Student: The target is an ABC transporter domain-containing protein, with this sequence: MMDLNHVSKTFGEKTVVSDVTLPIEKGKMTACIGPNGAGKSTLLEIISRLIPRDSGSVIIDGSEVNSFKQNDLAKRLAFLKQTNNMNVRLTVSELVCFGRFPYTKGRLNANCWDKVNKALTYLNLKELKDQYIDTLSGGQLQRALIAMVLCQDTDYILLDEPLNNLDMTHGVAMMKTLRKLVDDLGKTIITVIHDVNFAASYADNIIAMKDGQLFKSGPTDQVLTKETLDQLFNMDIEIIERNNKKVILYYD

The starting minibinder is: DELEELYEEYEKYRDNLFEWAEYAVELLKDKFEGIDDEKAERYLKALLALVLNANFIEEFMKYAEKVLKGDKKVLEKLDEIAEFFQ

The predicted pose of the binder on its target:
Amino acid sequence: MMDLNHVSKTFGEKTVVSDVTLPIEKGKMTACIGPNGAGKSTLLEIISRLIPRDSGSVIIDGSEVNSFKQNDLAKRLAFLKQTNNMNVRLTVSELVCFGRFPYTKGRLNANCWDKVNKALTYLNLKELKDQYIDTLSGGQLQRALIAMVLCQDTDYILLDEPLNNLDMTHGVAMMKTLRKLVDDLGKTIITVIHDVNFAASYADNIIAMKDGQLFKSGPTDQVLTKETLDQLFNMDIEIIERNNKKVILYYD
Amino acid sequence: DELEELYEEYEKYRDNLFEWAEYAVELLKDKFEGIDDEKAERYLKALLALVLNANFIEEFMKYAEKVLKGDKKVLEKLDEIAEFFQ
Repeated sequence: MMDLNHVSKTFGEKTVVSDVTLPIEKGKMTACIGPNGAGKSTLLEIISRLIPRDSGSVIIDGSEVNSFKQNDLAKRLAFLKQTNNMNVRLTVSELVCFGRFPYTKGRLNANCWDKVNKALTYLNLKELKDQYIDTLSGGQLQRALIAMVLCQDTDYILLDEPLNNLDMTHGVAMMKTLRKLVDDLGKTIITVIHDVNFAASYADNIIAMKDGQLFKSGPTDQVLTKETLDQLFNMDIEIIERNNKKVILYYD
Repeated sequence: DELEELYEEYEKYRDNLFEWAEYAVELLKDKFEGIDDEKAERYLKALLALVLNANFIEEFMKYAEKVLKGDKKVLEKLDEIAEFFQ
């Protein structure tokens, strides 16, 4: 279980995250939604210790995140930032190997190579393993990045807009893959999702943020209501059911 | 001064980690002799491992400080990390 207590962050004179207190349930997929500038990415960066918080605490399974040595934190939590433009001569296999960095400072041992190969297989990348990442489609590159994260073998996985630049087909496939990491491997995933329909279909819990504050959180069906979404996005949103699934309509 | 510039460039490239790692390699090439194209690419891979795994960005900034001071021990550490990718 992860617990945030009174977490705040200010850049210059602008408070970007303000007094966020929130439990995050282990073994579940939690989607973070809200308007641009709501503090979603900054919150993930604080949890992962990529940036320091100004106040409050982040507790991961009973331990404060700042108490971990770097390698110990890297074995518990993986964070994939939004990444664009990977124009470098790096093969898919080499990229996925980065996930083993916390476990060795030298050459990969047999166990590490086993983890790499399993991650490549799980993300359907075996045929691409020797291909350079700058030749991949956006969907292939995103799968390779998720394979690197899976190879890190942590209980907690934080993803900042993992669907960005994916078309509908690849976005659905990615969300199904993330769902399997939770359901089959018991992973805890916290992901920033732009499209509320993906959150409605795949997430167990929602964190809704607005203006740097926690607006509402809880089980997906309790948070994703017309009342909540109207106030969160300042819109007149309609929710309908088709084929036993909620569809969130915000186009005219 | 140079350390502040590196932190400012980090903020500039924060959303594009590869550009940040490329900038760091160019800084290494400016400060140290004997970094040919092949070694520079190995250092780029080592830096990408640190940057793409967000848990290690803090450690990298410590090594960047050593680069600015001309402390050659940073190269020994990057060589060690670069062996990871042979």

Tutor: Every structure and effect discussed here rests on computed prediction rather than measurement.

Student: Is predicted binding better after the binder substitution N55S, or not?

Tutor: Better, yes. In a binder loop, N55 rests against target A74 and hydrogen-bonds to Q152. Serine trades those contacts for hydrogen bonds to the target backbone at L77 and F79, and binder A54 gains a backbone bond to F79. The shorter side chain may let the loop settle closer. This mutant becomes the reference, the best design so far, on which the next is built.

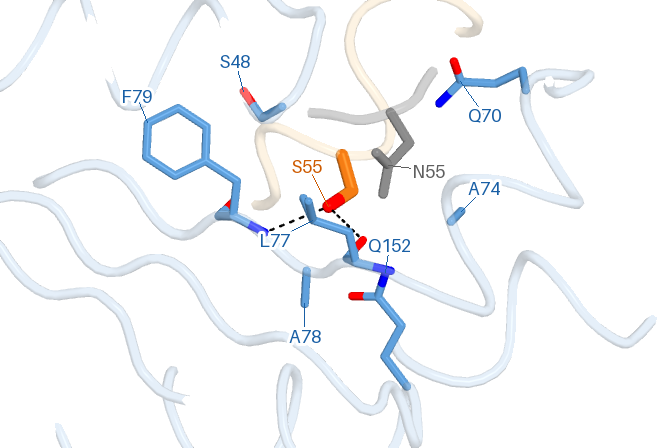
N55S, with the old side chain gray, the new one orange and target residues blue, including Q70, A74, L77, F79 and Q152. The close-ups each come from a single predicted structure, whose polar contacts are dashed; the text follows the consensus of the predictions, so the two can differ.

Student: Is a mutant with Y7E, A40G and F56Y expected to keep, gain or lose binding?

Tutor: It likely loses binding, so the reference stays. Binder position 7 gives up its packing against target P52. The new Y56 hydrogen-bonds to target N71 but leaves F98 and Q152. Binder position 40 has no lasting contact either way, though glycine could loosen its helix. Any of the three might be responsible.

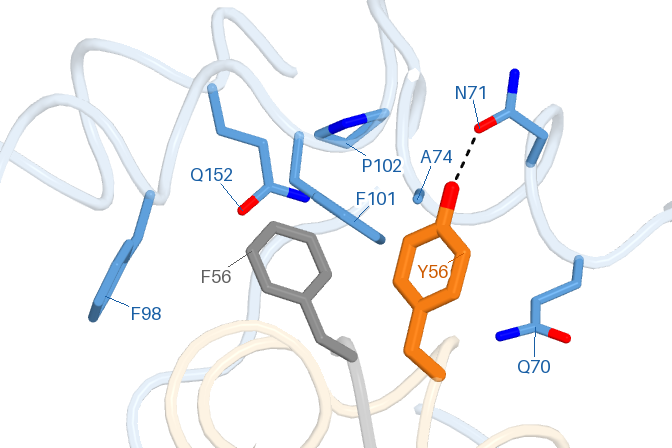
F56Y among target residues including N71, A74, F98, F101 and P102.

Student: Could Y7D, L52Q and F56M together strengthen binding?

Tutor: No, they likely weaken it greatly. In the reference, binder Y7 touches target P52, binder L52 meets target M86, and binder F56 lies among target A74, F98, F101, P102 and Q152. The mutant cannot be placed reliably, so its contacts are unknown. Losing two rings and making a leucine polar plausibly removes too much hydrophobic packing.

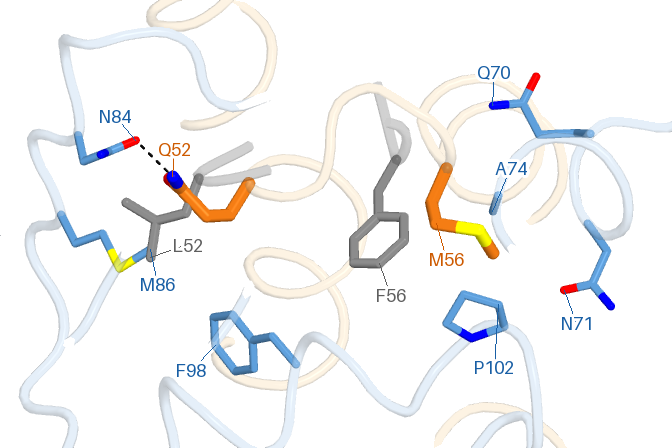
L52Q and F56M, with target residues including A74, M86, F98 and P102.

Student: Assume I57V is introduced. Is binding predicted to drop?

Tutor: No, it is predicted to stay about level. Both side chains reach target L50 from the binder's fourth helix, so the smaller one seems sufficient, despite some reshuffled hydrogen bonds in the adjoining loop. The reference keeps isoleucine.

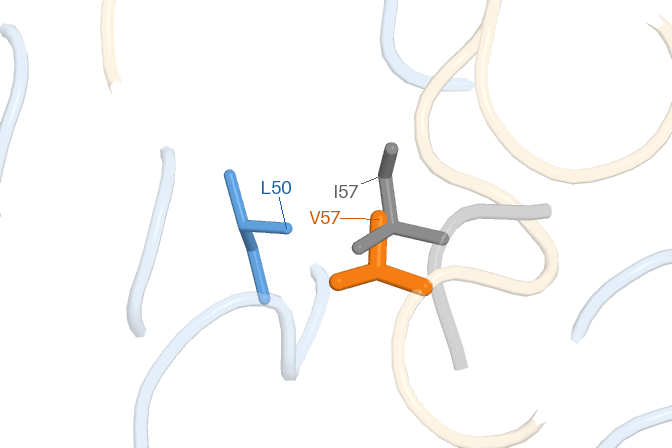
I57V beside target L50.

Student: Is binding better after F18Y and F56R?

Tutor: No, it is predicted to be far worse. Binder F18 normally leans on target M86, and binder F56 on the patch around target F101 and P102. No dependable bound arrangement emerges for the mutant. A charged arginine probably suits that largely nonpolar patch poorly, but the added hydroxyl at position 18 could also contribute.

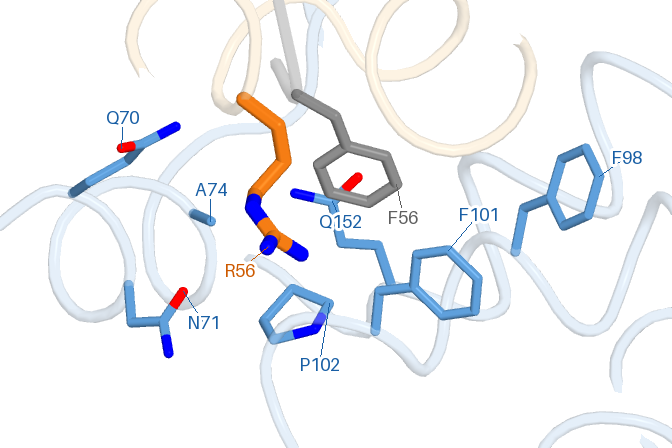
F56R with target residues including A74, F98, F101 and P102.

Student: Should I expect R14K to keep, gain or lose binding?

Tutor: It likely keeps it, and the reference is unchanged. R14, in a binder loop, forms a salt bridge with target E45 while lying near the positive K81. Lysine loses the bridge and stays near the like charge, which suggests that this bridge adds little.

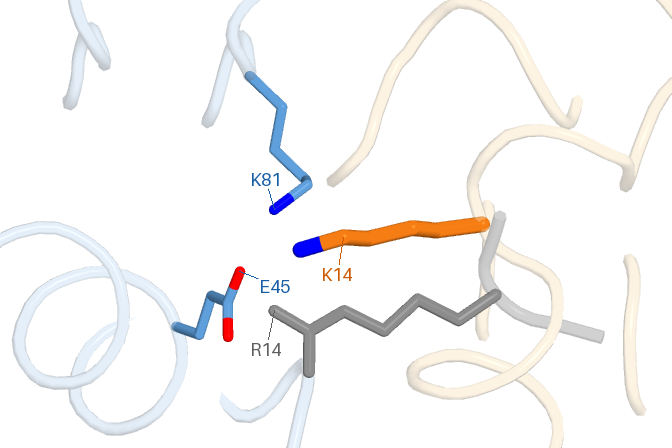
R14K with target E45 and K81.

Student: Could L50S in the binder boost affinity?

Tutor: No, predicted binding falls sharply. This leucine in the third helix presses against target F98 and F101, and with serine there is no trustworthy placement of the binder. As the only substitution, it accounts for the loss, presumably because a small polar group cannot cover those aromatic rings.

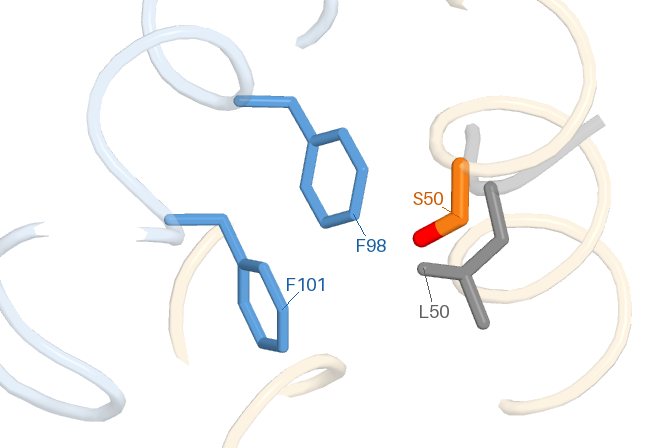
Binder L50S with target F98 and F101.

Student: Suppose K66M and Q86D are introduced. Is binding predicted to drop?

Tutor: No, it is predicted to rise, and this mutant becomes the reference. Binder position 66 has no stable target contact before or after, and position 86 only grazes target R107 in both. Elsewhere, binder E41 gains a hydrogen bond to the backbone of target R89, while the bonds from binder A54 to target F79 and from binder S55 to target L77 disappear. These contacts do not clearly explain the gain.

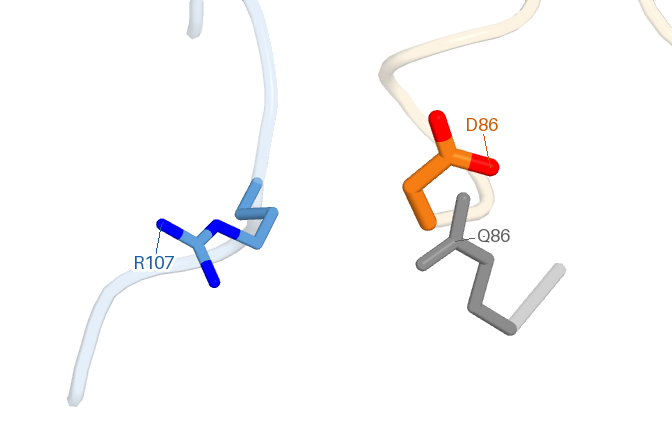
Q86D near target R107.

Student: Is binding better after F56Y alone, or not?

Tutor: Not better; the prediction is essentially unchanged, so the reference stays. Tyrosine preserves the ring's packing on target Q70, N71, A74, F101 and P102, and adds a hydrogen bond to N71 without evident benefit. That hints that Y7E or A40G drives the earlier loss, although the reference has since changed.

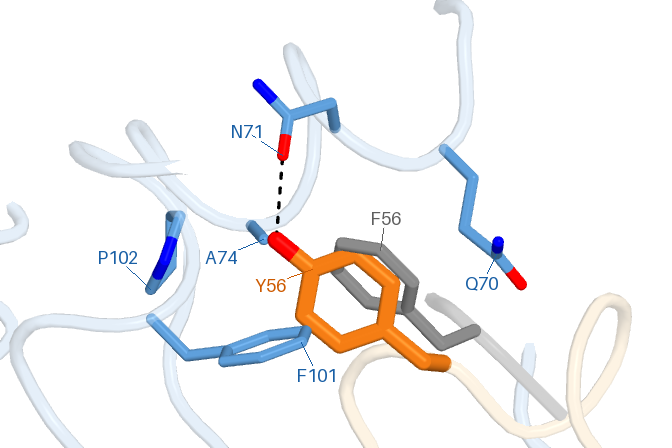
F56Y with target Q70, N71, A74, F101 and P102.

Student: Would Y10F, A54P and F56Y together keep, gain or lose binding?

Tutor: They likely gain binding, and all three enter the reference. Proline retains alanine's contacts with target L50 and F79 and adds S48. Binder Y56 again bonds to target N71, while binder position 10 loses its faint touch on target L50 and I51. Since F56Y alone is neutral, proline stiffening the loop is a reasonable guess, but no mutant separates it from Y10F.

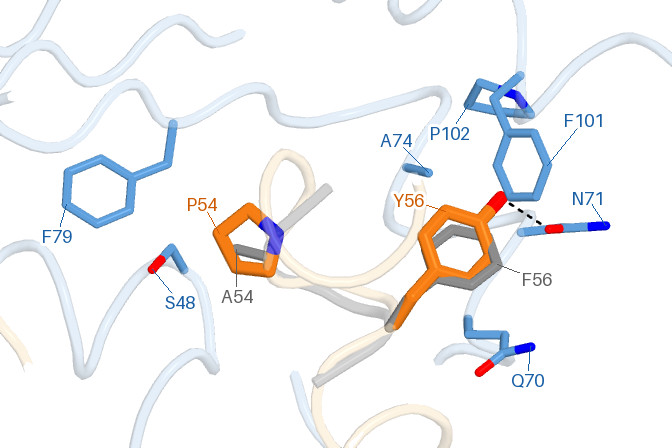
F56Y and A54P, with target residues including S48, N71, F79 and F101.

Student: Could N53L tighten binding?

Tutor: No, binding likely stays level. Binder N53, in the same loop, only brushes target A74, L77, P102 and Q152, whereas leucine packs against F98, P102 and Q152. Losses elsewhere, including binder L48's contact with target F98, may offset that. The reference keeps asparagine.

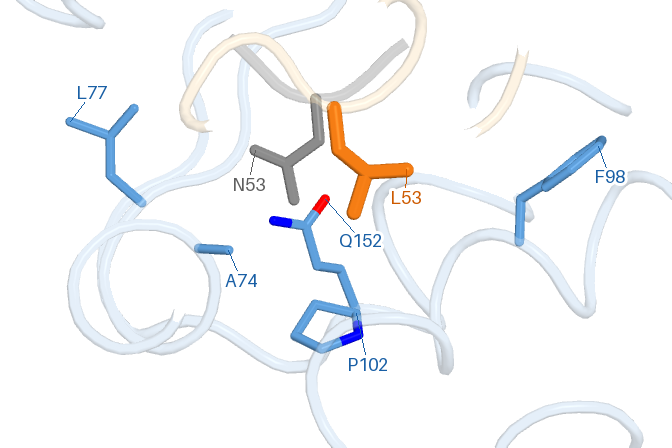
N53L with target A74, L77, F98, P102 and Q152.

Student: Assume the binder takes L17F, L50M and S55N. Is binding predicted to drop?

Tutor: Yes, it is predicted to drop, and none is kept. Binder F17 adds target L50 to the K81 contact that leucine makes, and binder M50 still meets target F101. Asparagine at 55 loses serine's packing on target Q70 and its hydrogen bond to the A74 backbone. That fits the earlier preference for serine, though the other substitutions may share the blame.

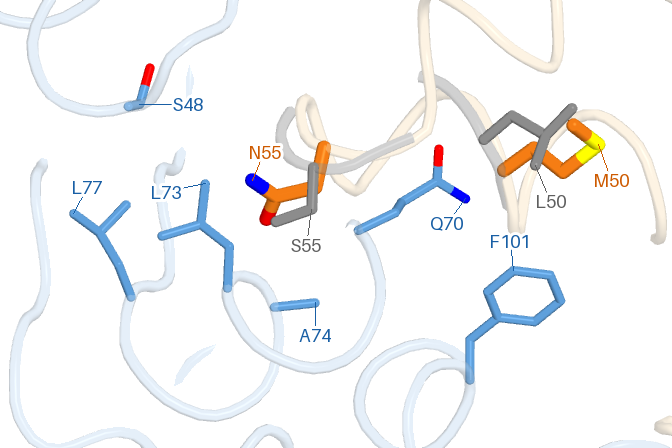
S55N and L50M, with target residues including Q70, L73, A74 and F101.

Student: Is binding better after P54E and F84G?

Tutor: No, it is predicted to be much worse. From the binder's fifth helix, F84 packs against target C97, R100, F101, T104 and L108; glycine merely skims G106, R107 and L108. Glutamate at 54 keeps target F79 and gains K81, but loses S48 and L50. Removing the large ring is probably costly, though its effect cannot be separated from losing the proline.

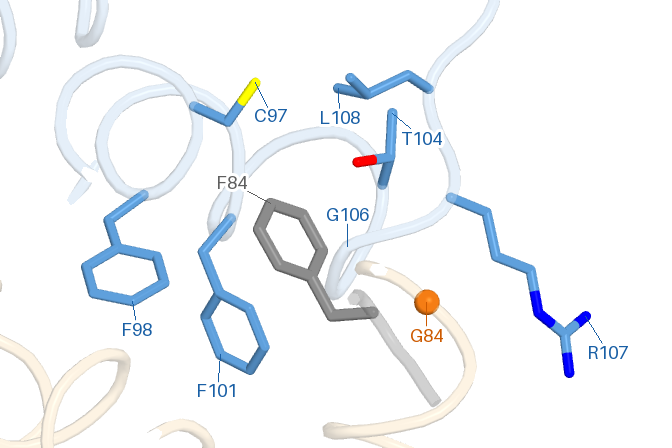
F84G with target residues including C97, F101, T104 and L108.

Student: Is the mutant with L48I and I57L expected to keep, gain or lose binding?

Tutor: It likely loses binding. Binder position 48 still touches target V88 and F98, and position 57 still touches target L50, so the contacts offer little explanation. Isoleucine and leucine branch differently, which may alter the fit or the helices. New salt bridges, from binder D15 to target K81 and binder K45 to target E94, do not rescue the mutant.

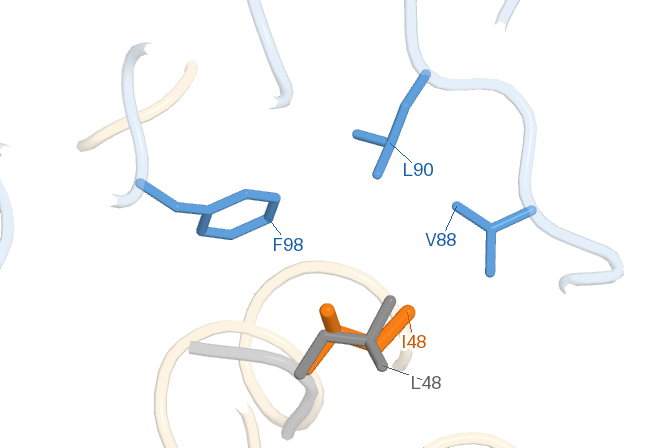
L48I with target V88, L90 and F98.

Student: Could A49M with N53L boost affinity?

Tutor: Yes, the pair likely boosts binding and joins the reference. Like alanine, methionine at 49 contacts target F98 and F101, but it offers more nonpolar surface. Binder position 53 goes from glancing contacts to packing on target F101. Since N53L alone is neutral, A49M appears to matter, either by itself or together with the leucine.

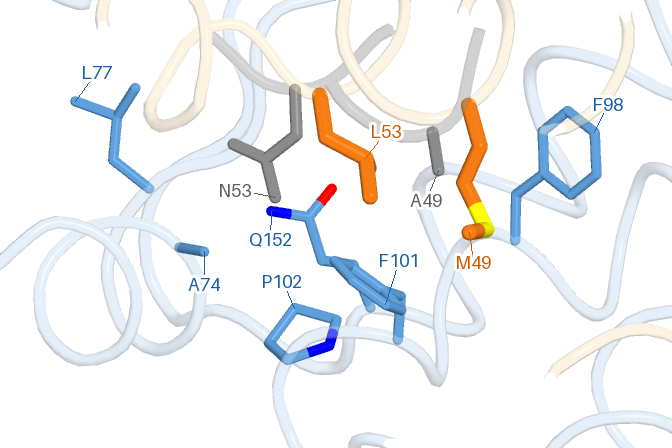
N53L and A49M, with target residues including F98, F101, P102 and Q152.

Student: Which design is best overall?

Tutor: This last reference, which is predicted to bind far better than the start. It carries Y10F, A49M, N53L, A54P, N55S, F56Y, K66M and Q86D: DELEELYEEFEKYRDNLFEWAEYAVELLKDKFEGIDDEKAERYLKALLMLVLLPSYIEEFMKYAEMVLKGDKKVLEKLDEIAEFFD

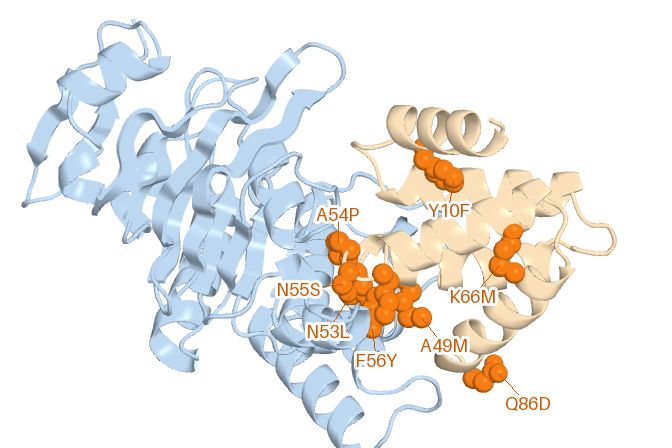
The whole final complex, with the target pale blue, the binder pale orange and side chains that differ from the start as orange spheres.

Student: What does this target want from a binder?

Tutor: The predictions favor hydrophobic cover over target F98 and F101, supplied by binder L48, M49, L50, L52, L53, I81, F84 and F85. Leucine at 50 has the clearest individual support. Alongside, binder F18 and L44 cover the area around target V88.

In the binder's central loop, they favor a small hydrogen-bonding serine at 55, an aromatic ring at 56, either phenylalanine or tyrosine, and possibly proline at 54. Isoleucine or valine serves at 57, and arginine or lysine at 14.

They disfavor serine at 50, and combinations that put polar, charged or tiny residues at packing positions such as 52, 54, 56 and 84. Even exchanging leucine and isoleucine at 48 and 57 together carries a predicted cost, and an extra hydrogen bond or salt bridge is no assurance of a gain.